# Designing a minibinder for an HTH hxlR-type domain-containing protein

The target is an HTH hxlR-type domain-containing protein.

Target sequence: MSPTHSDVTTDNPNPTPLERCTQAHREDPGIRAVHDRLGDKWSLLVIVELTHGPLRFRQLQHAVGGISQRMLTLTVRRLERDGLVHRTVYPTVPAQVDYRLTEMGASLTHLLKALADWSLEHRKDITQAQTDYDHTHPGRPVR

Starting binder sequence: DDDDSSSFENFEELMDLFFRVLRALFRSGSISRSEWKRSLRSIYDYFKENGNEEGARFILRLINQ

Modelled complex:
Amino acid sequence: MSPTHSDVTTDNPNPTPLERCTQAHREDPGIRAVHDRLGDKWSLLVIVELTHGPLRFRQLQHAVGGISQRMLTLTVRRLERDGLVHRTVYPTVPAQVDYRLTEMGASLTHLLKALADWSLEHRKDITQAQTDYDHTHPGRPVR
Amino acid sequence: DDDDSSSFENFEELMDLFFRVLRALFRSGSISRSEWKRSLRSIYDYFKENGNEEGARFILRLINQ
Repeated sequence: MSPTHSDVTTDNPNPTPLERCTQAHREDPGIRAVHDRLGDKWSLLVIVELTHGPLRFRQLQHAVGGISQRMLTLTVRRLERDGLVHRTVYPTVPAQVDYRLTEMGASLTHLLKALADWSLEHRKDITQAQTDYDHTHPGRPVR
Repeated sequence: DDDDSSSFENFEELMDLFFRVLRALFRSGSISRSEWKRSLRSIYDYFKENGNEEGARFILRLINQ
């Protein structure tokens, strides 16, 4: 089959069943937000560092560590848009701003704790299972 | 520039996240000191087994406090 490249449409108008499932999933804003935050290192680190209380931008940058000002700006904006972080502007000169978790944002820290506990508890069992599988399936790498 | 990467690049970054989670919850009073130290021992064991002597020393100092 020869693909035809037209002037305005390169989308696949007849997606396969898997492509259709993926398309529907990506279009759900709530599910997409959950997926994006769980896969975003900087978002998770910001959420965790705000768990104890509000921080100003530079305090947050220092607490997260290794994040650029540009990336932190984007990250807190995304978290604010998703309702996970609240930004407060104080009417001072110069204006002071702090960031804090919303109630929804704080609930994610407890889920991350559950994940940490599970991972630390089971890491050796997982390694053993991989070793056992590789012994019975040599030459069949799994990604 | 890799400082813009939003993905965990290695398992050490994931362990750092887990440590920060546990520290935040301990500081907020959501987990007990005994649970805190138990979790620290698990992280210490991981660092020792994987040759991260700097991480292991850091965690050991916290355990001994």

All structures and binding effects here are model predictions, so experiments might show something different.

## The central helix and its flanking contacts

Problem: What happens when the starting binder takes two substitutions, leucine 25 to proline and glutamate 35 to arginine?

Solution: The candidate scores far below the start, which remains the incumbent. It cannot be placed reliably on the target. Leu25, in the binder's central helix, lies against target Thr109 and Lys113, and Glu35, in its third helix, forms a salt bridge with that lysine. Proline may distort the helix and arginine may repel the lysine, but their effects cannot be separated.

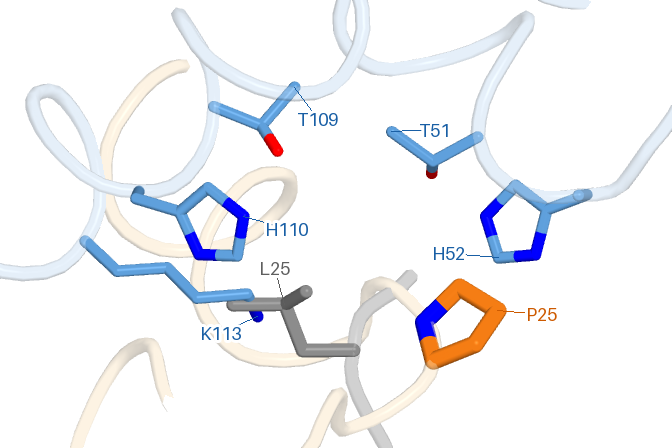
Leucine 25 to proline near target Thr109 and Lys113, with the old side chain gray, the new one orange and target residues blue. Each close-up shows one of several predicted models, with close polar atoms joined by dashes; some don't hold up in repeat predictions, and the text doesn't count them.

Problem: Does serine 6 to proline, in the binder's first helix, make a difference?

Solution: Predicted affinity is about the same, and the incumbent stays. Proline keeps the backbone hydrogen bond with target Lys41 and adds packing against Lys41 and Trp42. Binder Ser5, however, loses its hydrogen bond to Trp42, which may offset the gain.

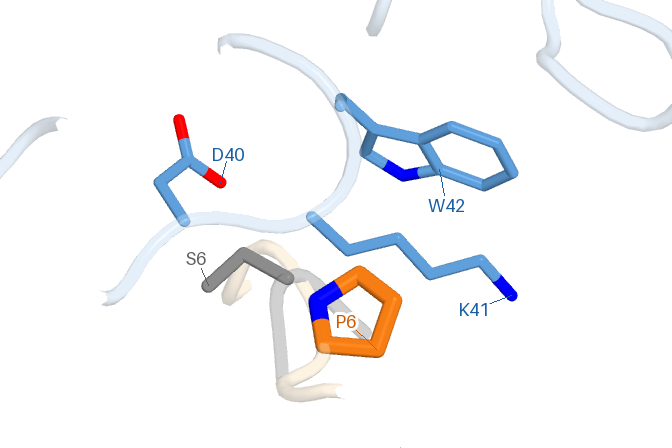
Serine 6 to proline beside target Asp40, Lys41 and Trp42.

Problem: How does the binder fare with serine 6 to glutamate, serine 7 to threonine and arginine 23 to histidine?

Solution: It scores level with the incumbent and is not kept. Glu6 retains the backbone bond to target Lys41 and meets Met71, but sits near the target's like-charged Asp40. Thr7, like the serine, only grazes the surface. His23 gives up the salt bridge to target Glu49, suggesting that this bridge is dispensable.

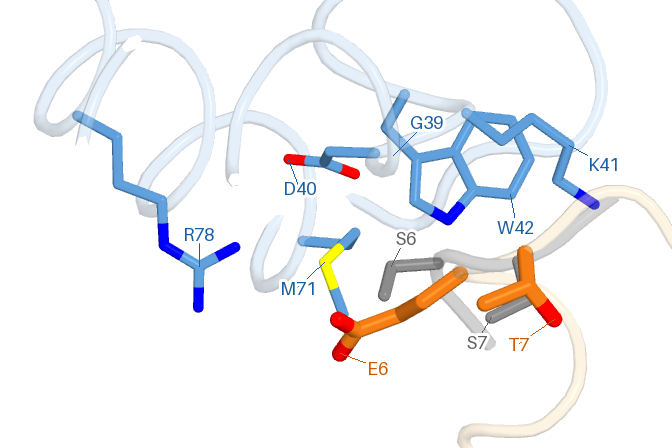
Serine 6 to glutamate and serine 7 to threonine, with target Asp40, Lys41 and Met71.

Problem: What follows from changing binder alanine 24 to glutamine and glutamate 35 to aspartate?

Solution: The predicted effect is neutral, so neither is adopted. Ala24 touches target Thr51; glutamine also reaches Val48 and hydrogen bonds to the target's Glu49 and His52 backbone. The shorter Asp35 loses the bridge to target Lys113 but also escapes the like charge of Asp117. These gains and losses may cancel.

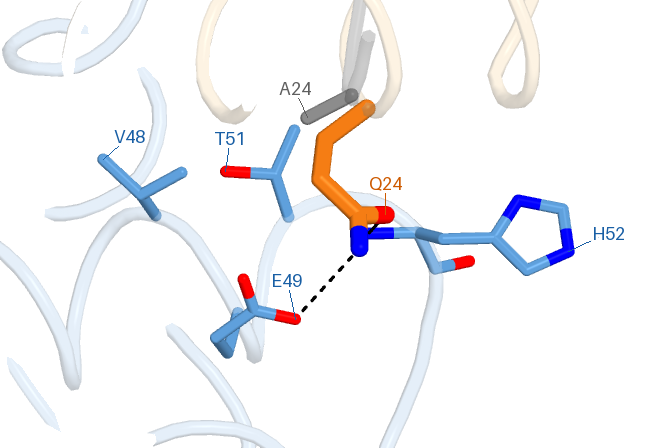
Alanine 24 to glutamine among target Val48, Glu49, Thr51 and His52.

Problem: Where does a candidate with arginine 20 to valine and isoleucine 31 to glutamine stand?

Solution: It is expected to be a much weaker binder and is dropped. No dependable bound structure emerges. In the incumbent, Arg20 pairs with target Glu49 and hydrogen bonds to the backbone of Ala63 and Val64, which a valine side chain cannot do. Binder loop residue Ile31 rests against target Lys113, and polar glutamine may suit that spot less well. Either substitution could be responsible.

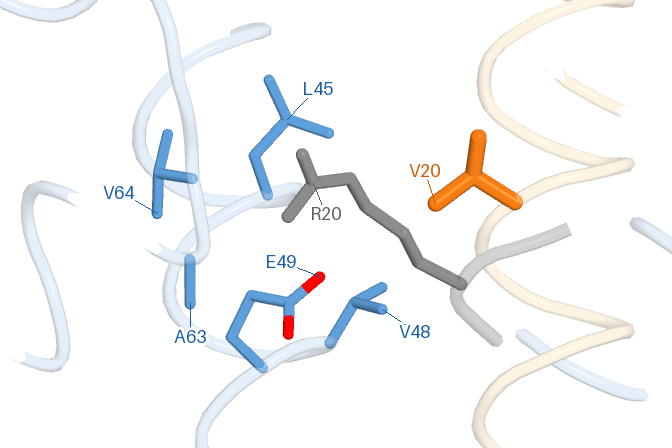
Arginine 20 to valine, with target Glu49, Ala63 and Val64.

## The end of the central helix and the loop beyond

Problem: What is the effect of serine 28 to methionine in the binder?

Solution: The predicted effect is positive, and this candidate becomes the incumbent. Ser28 makes no lasting contact, whereas the longer, nonpolar methionine reaches target Thr51. Binder Leu17 also gains contact with target Leu45. The extra buried surface plausibly explains the improvement.

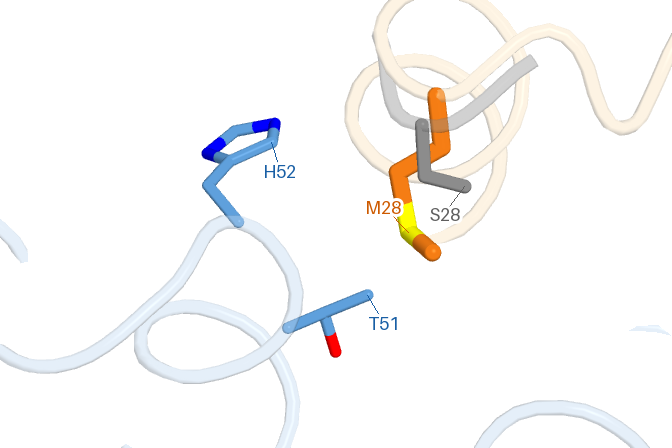
Serine 28 to methionine next to target Thr51 and His52.

Problem: With Met28 in place, how does the binder respond to serine 5 to leucine and leucine 25 to glutamine?

Solution: Predicted affinity hardly moves, and the incumbent holds. Either residue at position 5 only brushes target Lys41 and Trp42. Gln25 lies against target Lys113 as leucine does, so this position seems to tolerate a polar tip.

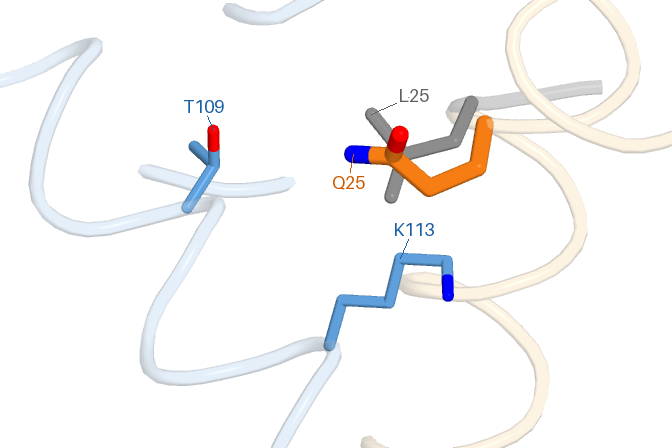
Leucine 25 to glutamine, with target Thr109 and Lys113.

Problem: What if the binder combines arginine 23 to alanine, isoleucine 31 to tryptophan and tyrosine 46 to tryptophan?

Solution: The candidate scores far below the incumbent and is discarded. Its placement is too uncertain to assign new contacts. Alanine cannot bridge to target Glu49, though an earlier candidate tolerates that loss. Suspicion therefore leans toward the bulky tryptophans, which may not fit where Ile31 meets target Lys113 or Tyr46 meets target Arg123.

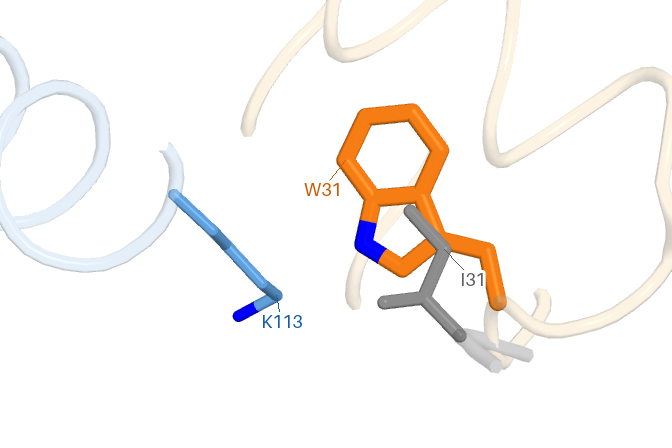
Isoleucine 31 to tryptophan near target Lys113, with the variant laid onto the earlier design's pose.

Problem: How does leucine 25 to valine, on its own, affect the binder?

Solution: Predicted affinity is lower, so leucine stays. Valine still touches target Lys113, but binder Phe18 loses target Leu115 and binder Val21 loses target Val48. Leucine and glutamine are both longer and better suited to a helix than valine or proline, so reach and helix shape may matter more here than hydrophobicity.

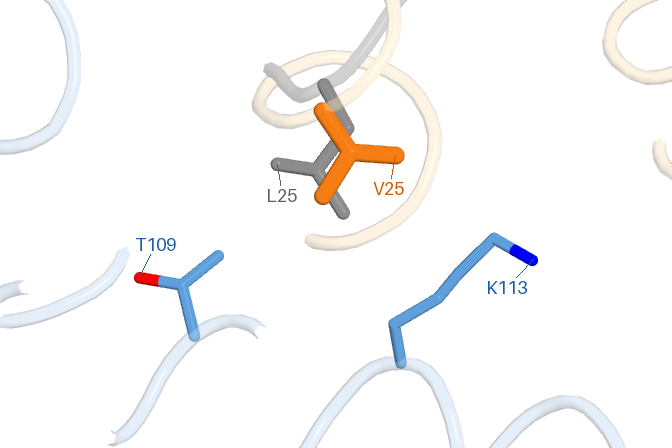
Leucine 25 to valine beside target Thr109 and Lys113.

## The hydrophobic core and its charged rim

Problem: How do valine 21 to threonine, serine 42 to arginine and tyrosine 46 to phenylalanine act together in the binder?

Solution: This candidate scores above the incumbent, and all three are carried forward. Thr21 keeps target Leu112 and Lys113 but loses Val48. Arg42 and Phe46 meet target Leu120 and Arg123 respectively, as their predecessors do. The contacts do not explain the gain, and no single substitution can claim it.

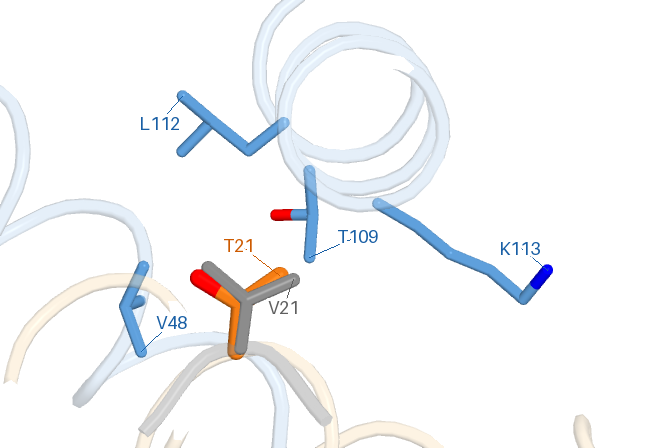
Valine 21 to threonine, with target Val48, Leu112 and Lys113.

Problem: What comes of leucine 17 to methionine and phenylalanine 18 to serine in the binder's central helix?

Solution: The predicted effect is strongly negative, and the incumbent stands. Met17 preserves contact with target Leu44 and Leu45. Phe18, though, spans target Leu115, Ala116 and Ser119, while serine reaches only Ala116. Binder Thr21 and Leu25 also lose target Lys113 and Thr109 respectively, and new contacts elsewhere do not compensate. Removing the aromatic ring is the likelier cause, although it is not tested alone.

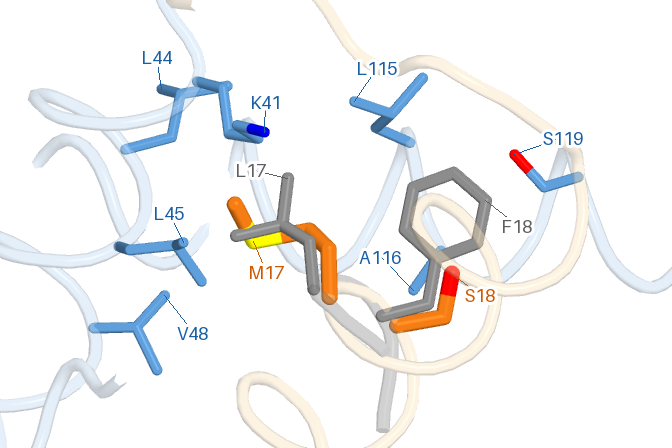
Leucine 17 to methionine and phenylalanine 18 to serine, with target Leu44, Leu45, Leu115, Ala116 and Ser119.

Problem: The binder's third helix receives glutamate 35 to arginine, aspartate 45 to leucine and glutamate 49 to arginine. What is the result?

Solution: A much weaker binder is expected, and none of these is kept. Binder Glu35 bridges to target Lys113, and binder Glu49 to target Arg123 and Lys124. The arginines instead put positive charge beside Lys113 and Arg123, probably turning attraction into repulsion. Leu45 loses only a marginal contact with target Arg123.

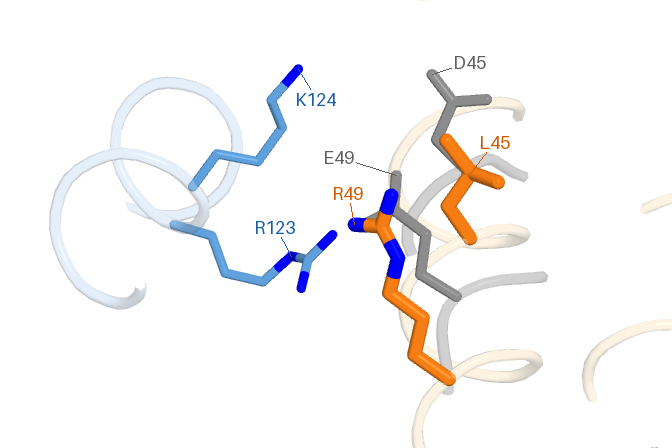
Glutamate 49 to arginine and aspartate 45 to leucine in the binder, near target Arg123 and Lys124.

Problem: How does a candidate with leucine 22 to tyrosine and serine 30 to glutamate compare?

Solution: Predicted affinity is higher, making it the new incumbent. Leu22 only skims the target, but tyrosine settles against target Lys113, Ala116 and Leu120 and hydrogen bonds to the side chain and backbone of Asp117. Glu30 adds a hydrogen bond to target His110, where serine has no steady partner. Target Leu120 also trades contact with binder Ile43 for Phe18. Tyrosine's ring and hydroxyl seem suited to this mixed surface, though both substitutions may contribute.

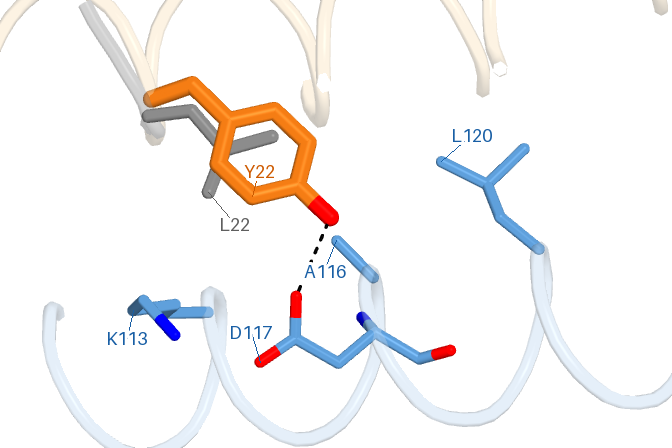
Leucine 22 to tyrosine among target Lys113, Ala116, Asp117 and Leu120.

## The first helix and the edge of the core

Problem: Does serine 6 to aspartate alter the binder's standing?

Solution: The candidate scores about even with the incumbent, and serine stays. Aspartate loses the backbone hydrogen bond with target Lys41, leaving a glancing contact. With proline and glutamate also tolerated, this position appears permissive.

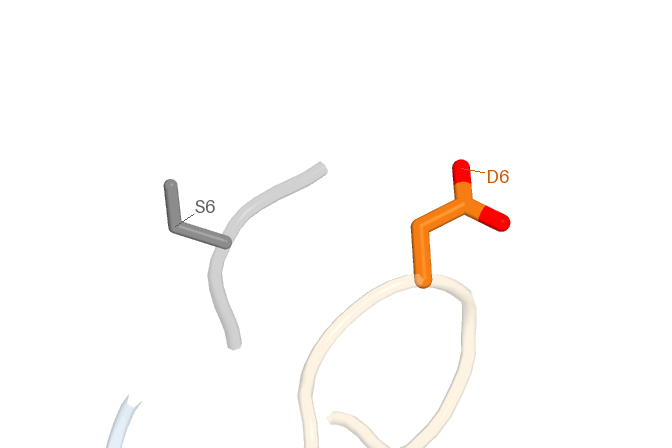
Serine 6 to aspartate, with the old binder laid onto the new pose.

Problem: What do threonine 21 to valine and glutamate 30 to glutamine do to the binder?

Solution: The predicted effect is negligible, and the incumbent is retained. Val21 regains target Val48, while Gln30 keeps the hydrogen bond to target His110. That bond apparently needs no negative charge.

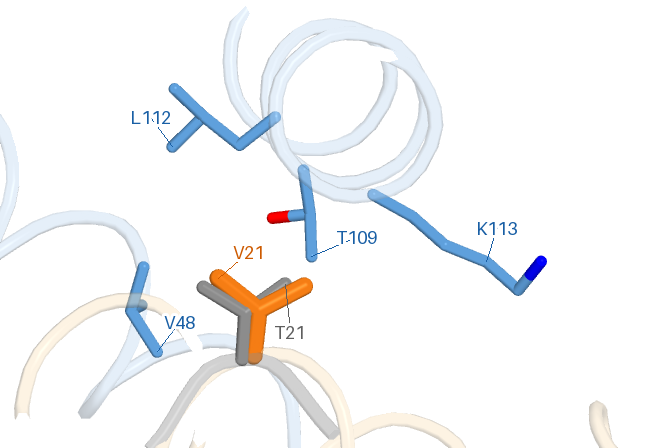
Threonine 21 to valine near target Val48, Leu112 and Lys113.

Problem: What about binder threonine 21 to valine alone?

Solution: Predicted affinity is essentially unchanged, so threonine remains. These similarly shaped residues both meet target Leu112 and Lys113, and valine's added contact with Val48 brings no evident benefit. This hints that the earlier triple substitution owes its gain to binder Arg42 or Phe46, although the surrounding sequence now differs.

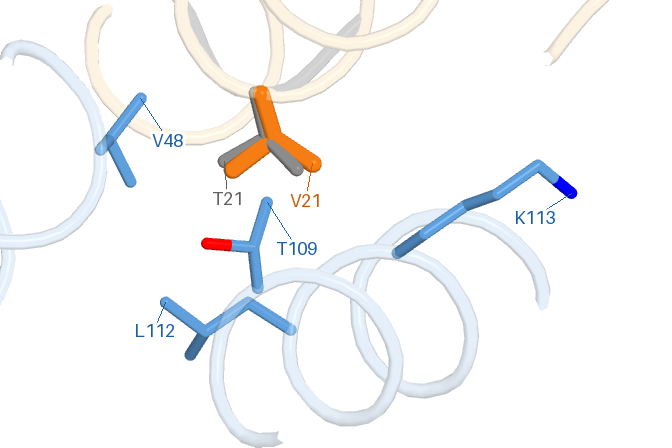
Threonine 21 to valine, with target Val48, Thr109, Leu112 and Lys113.

Problem: How does the binder fare when threonine 21 to valine is paired with methionine 28 to serine?

Solution: It scores on a par with the incumbent and is not adopted. Val21 again reaches target Val48. Met28 lies against target Thr51 and His52, whereas serine only grazes His52. Methionine's earlier advantage may depend on context, with other contacts now making up for its loss.

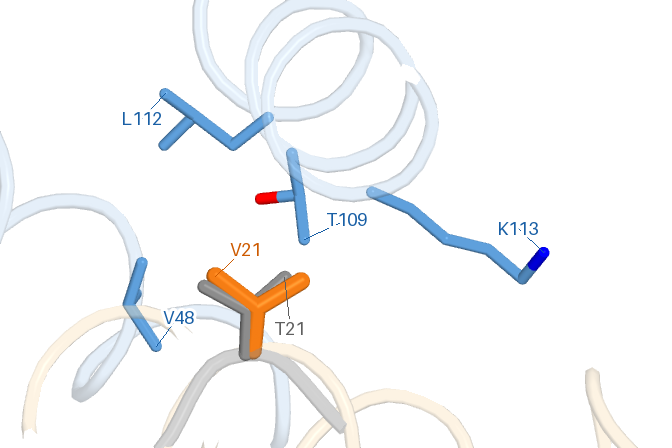
Threonine 21 to valine beside target Val48, Leu112 and Lys113.

## The whole interface

The best design carries valine 21 to threonine, leucine 22 to tyrosine, serine 28 to methionine, serine 30 to glutamate, serine 42 to arginine and tyrosine 46 to phenylalanine. It scores far above the start, and its interface is predicted with confidence.

Final binder sequence: DDDDSSSFENFEELMDLFFRTYRALFRMGEISRSEWKRSLRRIYDFFKENGNEEGARFILRLINQ

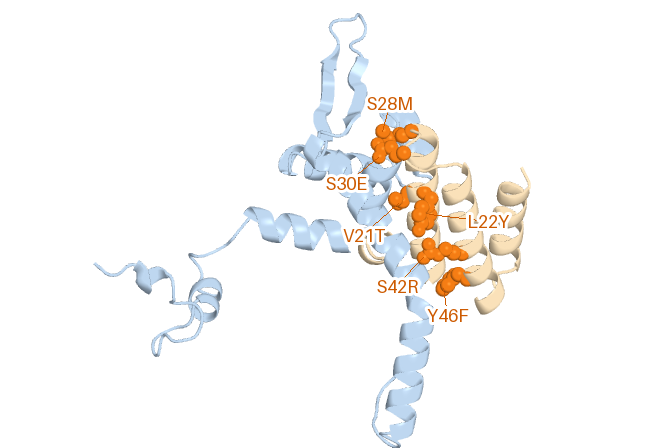
The final complex, with the target pale blue, the binder pale orange and side chains that differ from the start as orange spheres.

The predictions favor a central binder helix that covers the target's nonpolar surface: Leu17 against target Leu44 and Leu45, aromatic Phe18 against target Leu115 and Ala116, and Tyr22 combining packing with hydrogen bonds to target Asp117. Binder position 21 accepts threonine or valine, and position 25 suits a longer, helix-friendly residue such as leucine or glutamine. Met28 can help near target Thr51, while positions 5 to 7 are tolerant.

Around this core, they favor complementary charge: binder Arg20 facing target Glu49, and binder glutamates 35 and 49 facing target Lys113, Arg123 and Lys124. The best design also offers target His110 a hydrogen-bonding partner at position 30, and sets Ile31, Arg42 and Phe46 against target Lys113, Leu120 and Arg123 respectively.

The predictions disfavor valine at binder position 25. On evidence from combined substitutions only, they also argue against proline there, shrinking Phe18, replacing Arg20 and Ile31 together, placing tryptophans at 31 and 46, and pointing arginines from 35 and 49 toward the target's positive rim.